Researcher: What surface does the binder cover on this target, a NIPSNAP domain-containing protein from Hyphomicrobiales? The binder is an 86-residue minibinder.

The target sequence is MAIFEMRTYTIRVGLLQDYLNLYHAEGHAIHCRFLGPSVAWFCSEVGELNQVIMIWRYDSHQDREERRERLYADPGWLAFIPKTRAFIERMENRIVKPAFFSPLQ

The starting design is SEEEFDMDMDELLEKGEEVLEELQEAFYNEEDAEDFDYAGGFALWNALSARIEEILKKNPDEEQAKAYAKLKKGYKKLVKDMQEDV

A model of the two together, with the target as the first chain:
């Protein structure tokens, strides 16, 4: 059964665009190479500010585990991670499954 | 294909420890992280660890395996810390 992972990062005030530029330049292609294309990638517009929201789809919890294991074995990904710590204040994760009527399955 | 290492096991374990310590220093002591070549360090660790494992598979040695297991445990801890948020 497919699962969706919604990751929400709160970015330090004033650094959102710098984080987006860094992720786009050095992280995004690697991330997608191992996880496939994201379902969605958003920035907060109203409400809690300075957040990015990314959504990933996996065929199962095991599929998620396997894809992430390969991602974190990649030297380029591991070289990218330390650069992000100056930007990210908080990370939140939520894993959900689609209701039977959801247009996303 | 990578250049094959021409080192004995003692030299491989010593170099593996050095590379791991450099990676750990760079990550845990942020002052040194600015210019550190993480990609090179992780690629070198991968090459050294693969060679060590190849030798241990062909010529098992309990003391060498124990020394390597300690290094590998340290490496796994580093990678885990890099992916865990607080």
């Amino acid at each position: 059964m497919a699962i969706f992972e919604m990751r929400t990062y709160t970015i330090r005030v004033g650094l959102l665009q710098d984080y987006l530029n860094l992720y786009h330049a050095e992280g995004h292609a690697i991330h997608c190479r191992f996880l496939g294309p994201s379902v969605a990638w958003f920035c907060s517009e109203v409400g809690e500010l300075n957040q990015v929201i990314m959504i990933w789809r996996y065929d199962s919890h095991q599929d998620r585990e396997e894809r992430r294991e390969r991602l974190y074995a990649d030297p380029g990904w591991l070289a990218f991670i330390p650069k992000t710590r100056a930007f990210i204040e908080r990370m939140e994760n939520r894993i959900v499954k689609p209701a039977f009527f959801s247009p996303l399955q | 294909s990578e250049e094959e290492f021409d080192m004995d096991m003692d030299e491989l374990l010593e170099k593996g420890e050095e590379v791991l310590e450099e990676l750990q220093e760079a990550f845990y002591n942020e002052e040194d992280a600015e210019d550190f070549d993480y990609a090179g360090g992780f690629a070198l660790w991968n090459a050294l660890s693969a060679r060590i494992e190849e030798i241990l598979k062909k010529n098992p040695d309990e003391e060498q395996a124990k020394a390597y297991a300690k290094l590998k445990k340290g490496y796994k801890k580093l990678v885990k810390d890099m992916q865990e948020d607080v």

Modeller: It covers a mostly helical patch, with target residues Y72, P75, L78, A79, I81 and P82 forming a largely nonpolar face beside the charged R85. The binder's second helix meets that face with Y38 and F42, and its third with V79, M82 and Q83. Binder F27, in the first helix, and E30, in a loop, reach target R85. Every structure and every effect on binding here is a computed judgement of a predicted interface, not a measurement.

Researcher: The first trial changes the binder from E to A at position 30 and Y to M at position 38. Is predicted binding better or worse than the baseline, our best design so far?

Modeller: Neither; it looks about equal, so the starting design stays. A30 gives up the salt bridge to target R85, while M38 lies against target A79 and P82 as the tyrosine does. That suggests the bridge is dispensable and methionine can supply the nonpolar contact, though the two effects could offset each other.

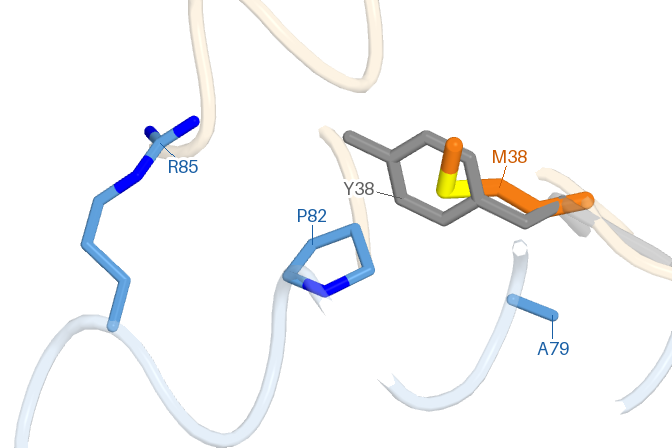
Y to M at position 38 near target A79, P82 and R85, with the old side chain gray, the new one orange and target residues blue. Each close-up shows one of several predicted models, with close polar atoms joined by dashes; the text follows the consensus of the predictions, so the two can differ.

Researcher: Should F to M at position 42 be avoided?

Modeller: Yes, predicted binding drops sharply, and the baseline stays. F42 rests on target P75 and L78, whereas the variant cannot be placed reliably. A flat aromatic ring often sits well against proline, and a flexible methionine may be a poor replacement.

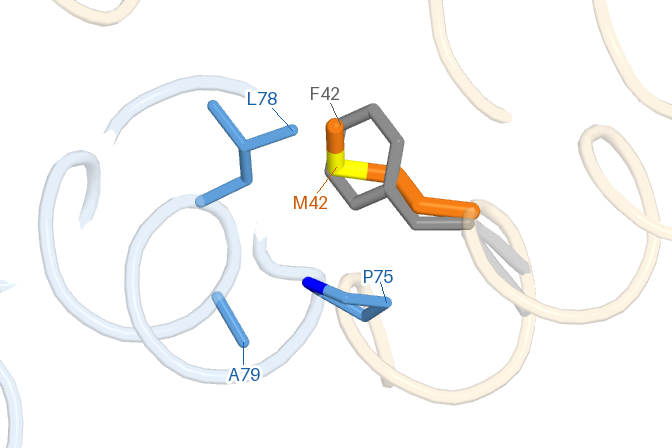
F to M at position 42, overlaid on the earlier design's pose, with target P75, L78 and A79.

Researcher: Is binding preserved, improved or reduced by V to F at position 79?

Modeller: Reduced, in the prediction, so valine stays. V79 nestles against target L78, and with phenylalanine the binding arrangement becomes uncertain. The ring may be too bulky for that space.

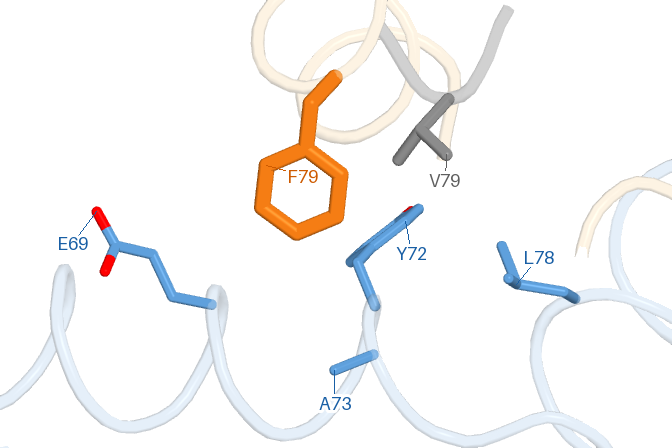
V to F at position 79, with target E69, Y72, A73 and L78.

Researcher: Are F to D at position 27 and Q to M at position 83 favourable together?

Modeller: They are predicted to be unfavourable, and neither is kept. D27 retains the backbone hydrogen bond to target R85 and trades the ring's contact for a salt bridge, while binder E30 loses its hold on that arginine. M83 stays against target Y72 and also reaches R68. Either substitution could be responsible.

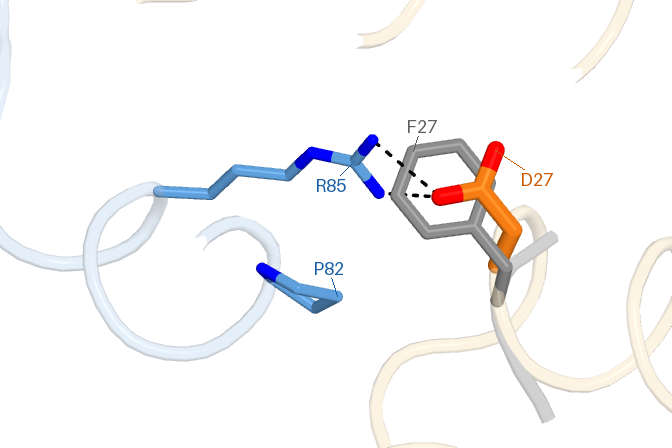
F to D at position 27, with target P82 and R85.

Researcher: Is the variant with Q to E at position 83 going to bind worse?

Modeller: No, it is predicted to bind better, and becomes the baseline. Glutamate keeps glutamine's contact with target Y72 and adds a salt bridge to target R68, so the gain plausibly comes from adding a complementary charge in much the same shape. Elsewhere, binder A33 meets target K83, and the backbone of binder V86 hydrogen-bonds to target R7. Binder D85 replaces E30 as the salt-bridge partner of target R85.

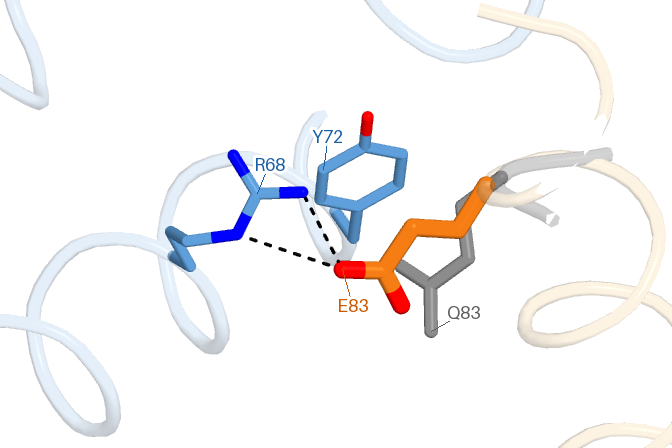
Q to E at position 83, with target R68 and Y72.

Researcher: Tell me how E to G at position 31, with E to L at position 83, compares with the baseline.

Modeller: It is predicted to be far worse, so both are dropped. The complex is too uncertain to read contacts from. Loop residue E31 only grazes target R85, which makes losing the charge that pairs with target R68 the likelier cause, but glycine could also loosen the loop.

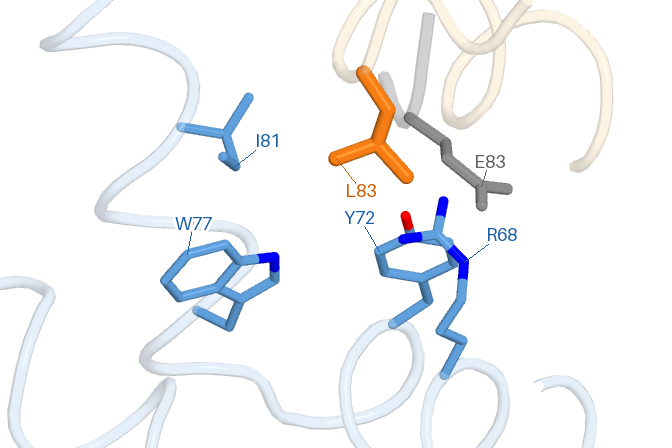
E to L at position 83, with target R68, Y72, W77 and I81.

Researcher: Should we avoid E to Y at position 83?

Modeller: Yes, modelled binding falls, and glutamate stays. Tyrosine still touches target Y72 but cannot form the salt bridge to R68. The binder's tail also loses contacts, D85 with target R85 and V86 with target R7 and I81. Contact with Y72 alone apparently does not make up for the charge.

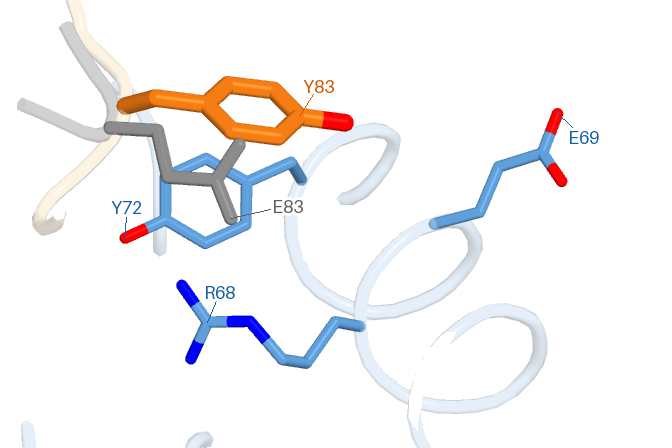
E to Y at position 83, with target R68, E69 and Y72.

Researcher: Does T in place of F at position 42 preserve, improve or reduce binding?

Modeller: It reduces predicted binding and is not kept. T42 still reaches target P75 and L78, and binder A39 now meets P75. However, binder A33, A43 and V79 lose their contacts with target K83, P75 and L78, respectively. The ring may help seat the surrounding interface, something neither threonine nor methionine seems to reproduce.

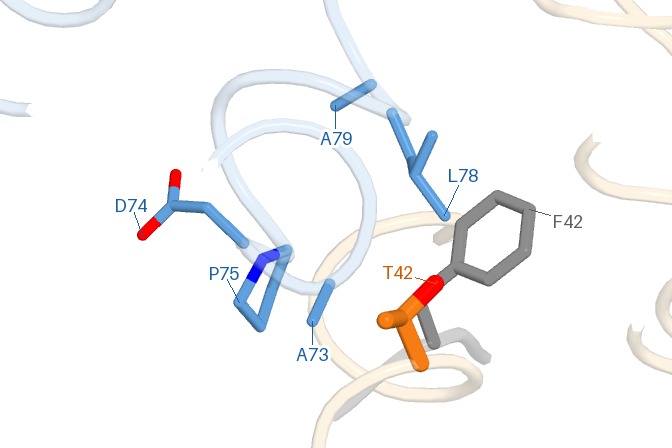
F to T at position 42, with target A73, D74, P75, L78 and A79.

Researcher: State whether V to A at position 79 is favourable or unfavourable.

Modeller: Strongly unfavourable, as computed, so the baseline holds. Valine here sits against target Y72 and L78, while alanine only brushes them and I81. The binder shifts, and its E30, A33 and A43 lose their contacts. Since phenylalanine also fares badly, this spot seems to need a side chain close to valine in size.

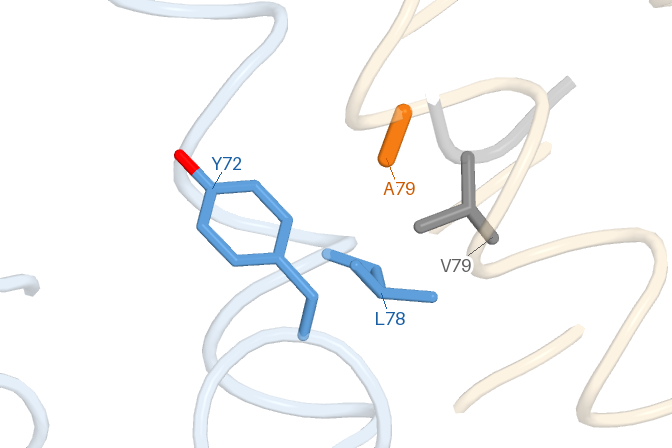
V to A at position 79, with target Y72 and L78.

Researcher: Will F to L at position 42, with E to F at position 83, bind worse?

Modeller: Yes, far worse by prediction, and neither carries forward. No dependable arrangement emerges. The pair removes both the ring against target P75 and L78 and the charge facing R68. Other substitutions at each position hurt on their own, but this trial cannot divide the blame.

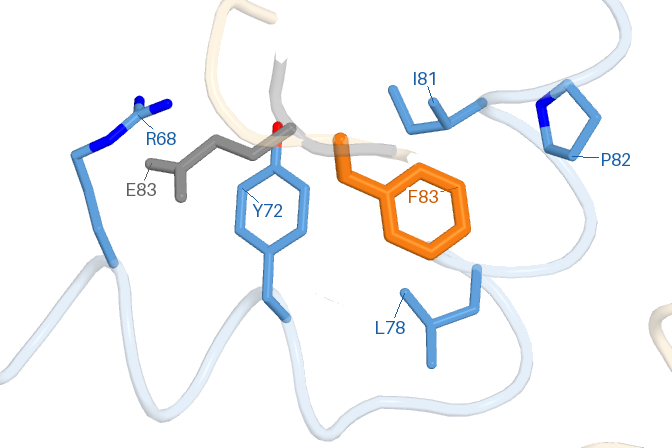
E to F at position 83, with target R68, Y72, L78, I81 and P82.

Researcher: Does D to V at position 85 leave binding better or worse?

Modeller: Better, in the prediction, and this is the new baseline. The salt bridge to target R85 disappears, and valine makes only glancing contact with target I81, T84, I88 and M91, so the contacts do not readily explain the gain. Possibly these mostly nonpolar surroundings suit valine better than a carboxylate, which is costly to pull out of water.

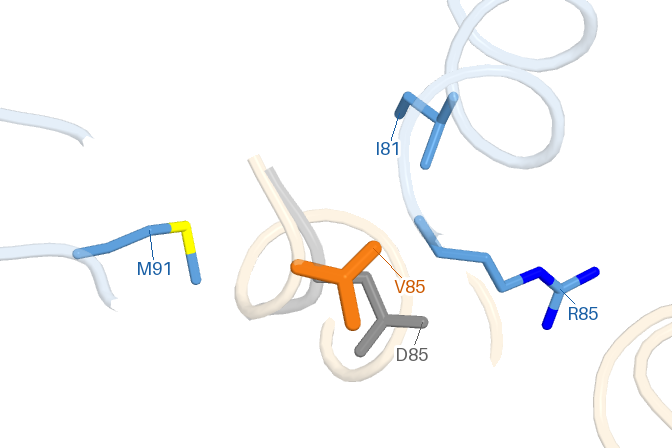
D to V at position 85, with target I81, R85 and M91.

Researcher: Should A to L at position 26, with V to S at position 79, be avoided?

Modeller: Yes, expected binding drops steeply, and both are discarded. The binder has no trustworthy placement. Serine puts a small polar group where valine meets target Y72 and L78, so a loss would fit the alanine result. Leucine might also crowd position 26, where alanine just skims target R85.

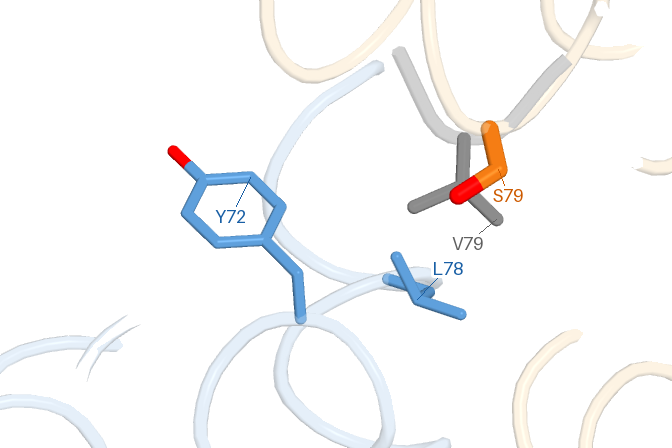
V to S at position 79, with target Y72 and L78.

Researcher: Is binding preserved, improved or reduced following A to L at position 39?

Modeller: Improved, as modelled, and L39 joins the baseline. Alanine in this part of the second helix hardly reaches target P75 and A79, whereas leucine settles against both. The longer side chain probably fills a gap and buries more nonpolar surface.

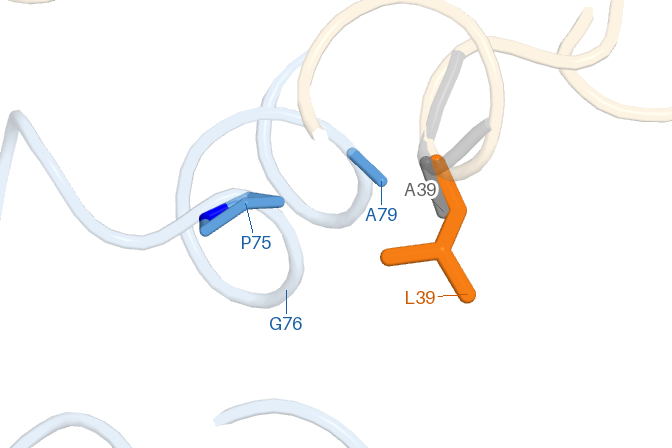
A to L at position 39, with target P75, G76 and A79.

Researcher: Is F to R at position 27, with E to D at position 84, favourable or unfavourable?

Modeller: The prediction is highly unfavourable, so neither is adopted. R27 brings a positive charge close to target R85, in place of phenylalanine's side-chain contact and backbone hydrogen bond. Binder E30 also loses contact with R85, and Y38 loses a hydrogen bond it makes to R85 in the baseline. Position 84 only grazes target M91 either way, so repulsion is the likelier explanation, though it is not isolated.

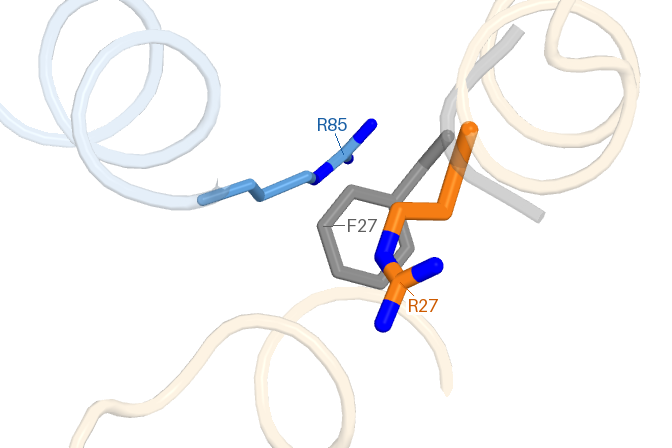
F to R at position 27, with target R85.

Researcher: Is F to D at position 27, on its own, going to bind worse?

Modeller: Yes, it is predicted to be much worse, and phenylalanine stays. Aspartate keeps the backbone hydrogen bond and forms a salt bridge to target R85, yet binder E30 and Y38 again lose their contacts with it. So repulsion cannot be the whole story at this position. The ring may hold the arginine's side chain in a way that neither charge does.

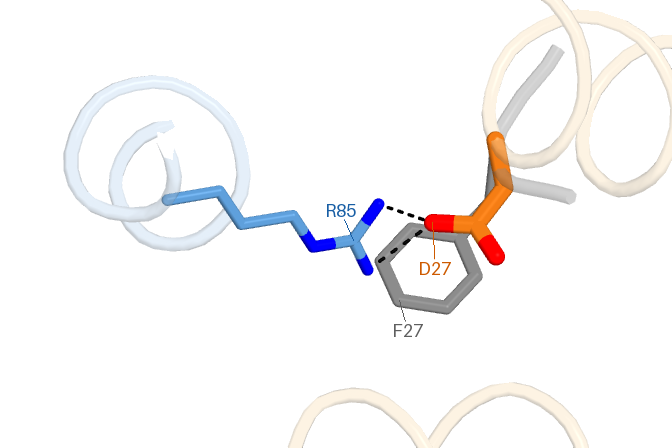
F to D at position 27, with target R85.

Researcher: Tell me whether M to L at position 82, with V to H at position 86, leaves binding better or worse.

Modeller: Better, as computed, and both enter the baseline. L82 keeps methionine's contacts with target I81 and P82 but not L78. At the binder's tip, V86 touches target Y72, I81 and T84, with a backbone hydrogen bond to R7. H86 instead occupies a pocket lined by target Y9, Y19, Y23, W77, F80, I81, T84 and I88, hydrogen-bonding to Y19 and, through its backbone, to Y9.

Binder F42 also gains target A79, and V85 settles against target I81 and R85, while Y38 loses its hydrogen bond. A polar ring suits a tyrosine-rich pocket, so histidine may drive the gain, but neither substitution is tried alone.

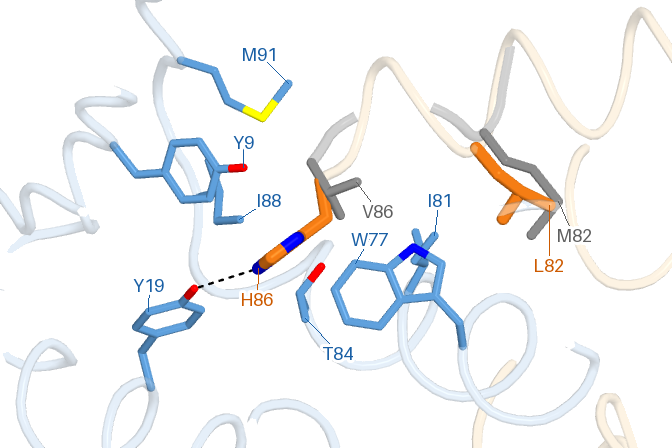
V to H at position 86 and M to L at position 82, with target Y9, Y19, W77, I81, T84, I88 and M91.

Researcher: Should L to M at position 39 be avoided?

Modeller: Not necessarily; it is predicted to be neutral, and leucine stays. In this baseline L39 rests on target P75, and methionine does the same while also reaching G76. Either nonpolar side chain seems long enough for the job.

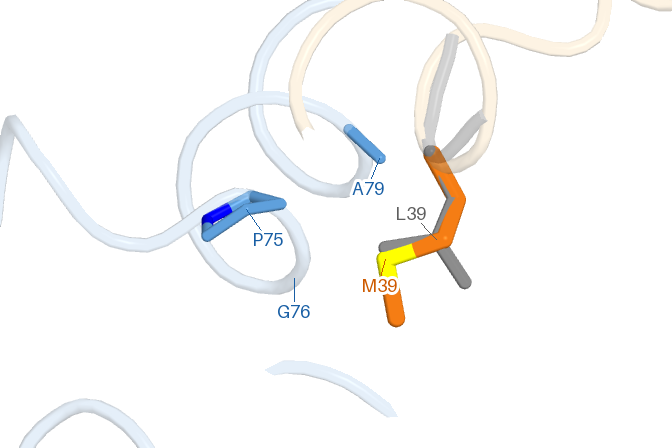
L to M at position 39, with target P75, G76 and A79.

Researcher: Is binding preserved, improved or reduced after Y to K at position 38?

Modeller: Reduced, in the prediction, so tyrosine is retained. Lysine still lies against target A79 and P82, and binder F27 and L82 even gain contacts with target P82 and L78, so the contacts alone do not explain the loss. Since methionine appears tolerated in the earlier pair, the trouble may be a positive charge on a nonpolar patch near target R85.

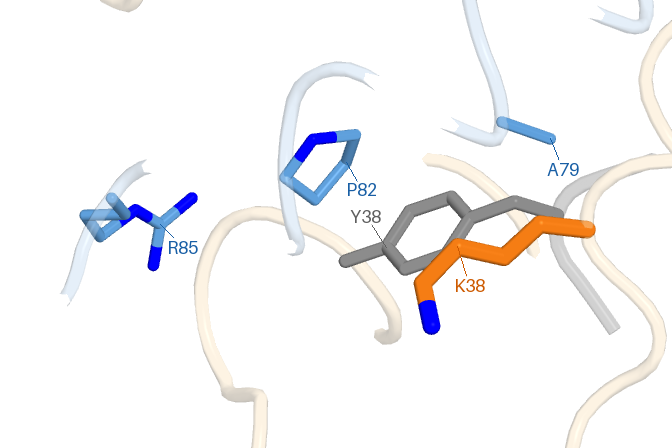
Y to K at position 38, with target A79, P82 and R85.

Researcher: Which design is best overall?

Modeller: The one with A to L at position 39, M to L at position 82, Q to E at position 83, D to V at position 85 and V to H at position 86. It is predicted to bind far better than the start, with a confidently modelled interface.

Its sequence is SEEEFDMDMDELLEKGEEVLEELQEAFYNEEDAEDFDYLGGFALWNALSARIEEILKKNPDEEQAKAYAKLKKGYKKLVKDLEEVH

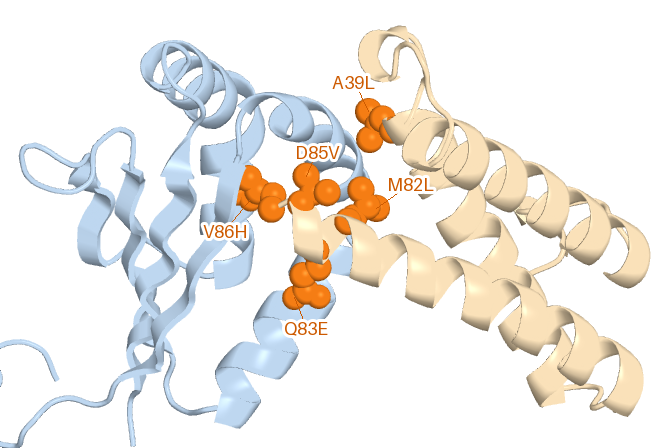
The whole final complex, with the target pale blue, the binder pale orange and side chains that differ from the start as orange spheres.

Researcher: What does this target want from a binder?

Modeller: The predictions favour close nonpolar cover of target P75, L78, A79, I81 and P82. On the binder, that means phenylalanine at 42, valine at 79, leucine or methionine at 39, and tyrosine, or perhaps methionine, at 38. Binder A43 adds contact with P75, and N46 hydrogen-bonds to the backbone of target A73. Histidine at 86, favoured together with leucine at 82, extends the interface into the aromatic pocket.

The two target arginines call for different partners. R68 is best served by glutamate at binder position 83, whereas beside R85 the predictions prefer phenylalanine at 27 and valine at 85 to aspartates that form salt bridges. They argue against a charge at 27, lysine at 38, losing the ring at 42, a much larger or smaller side chain at 79, and giving up the negative charge at 83.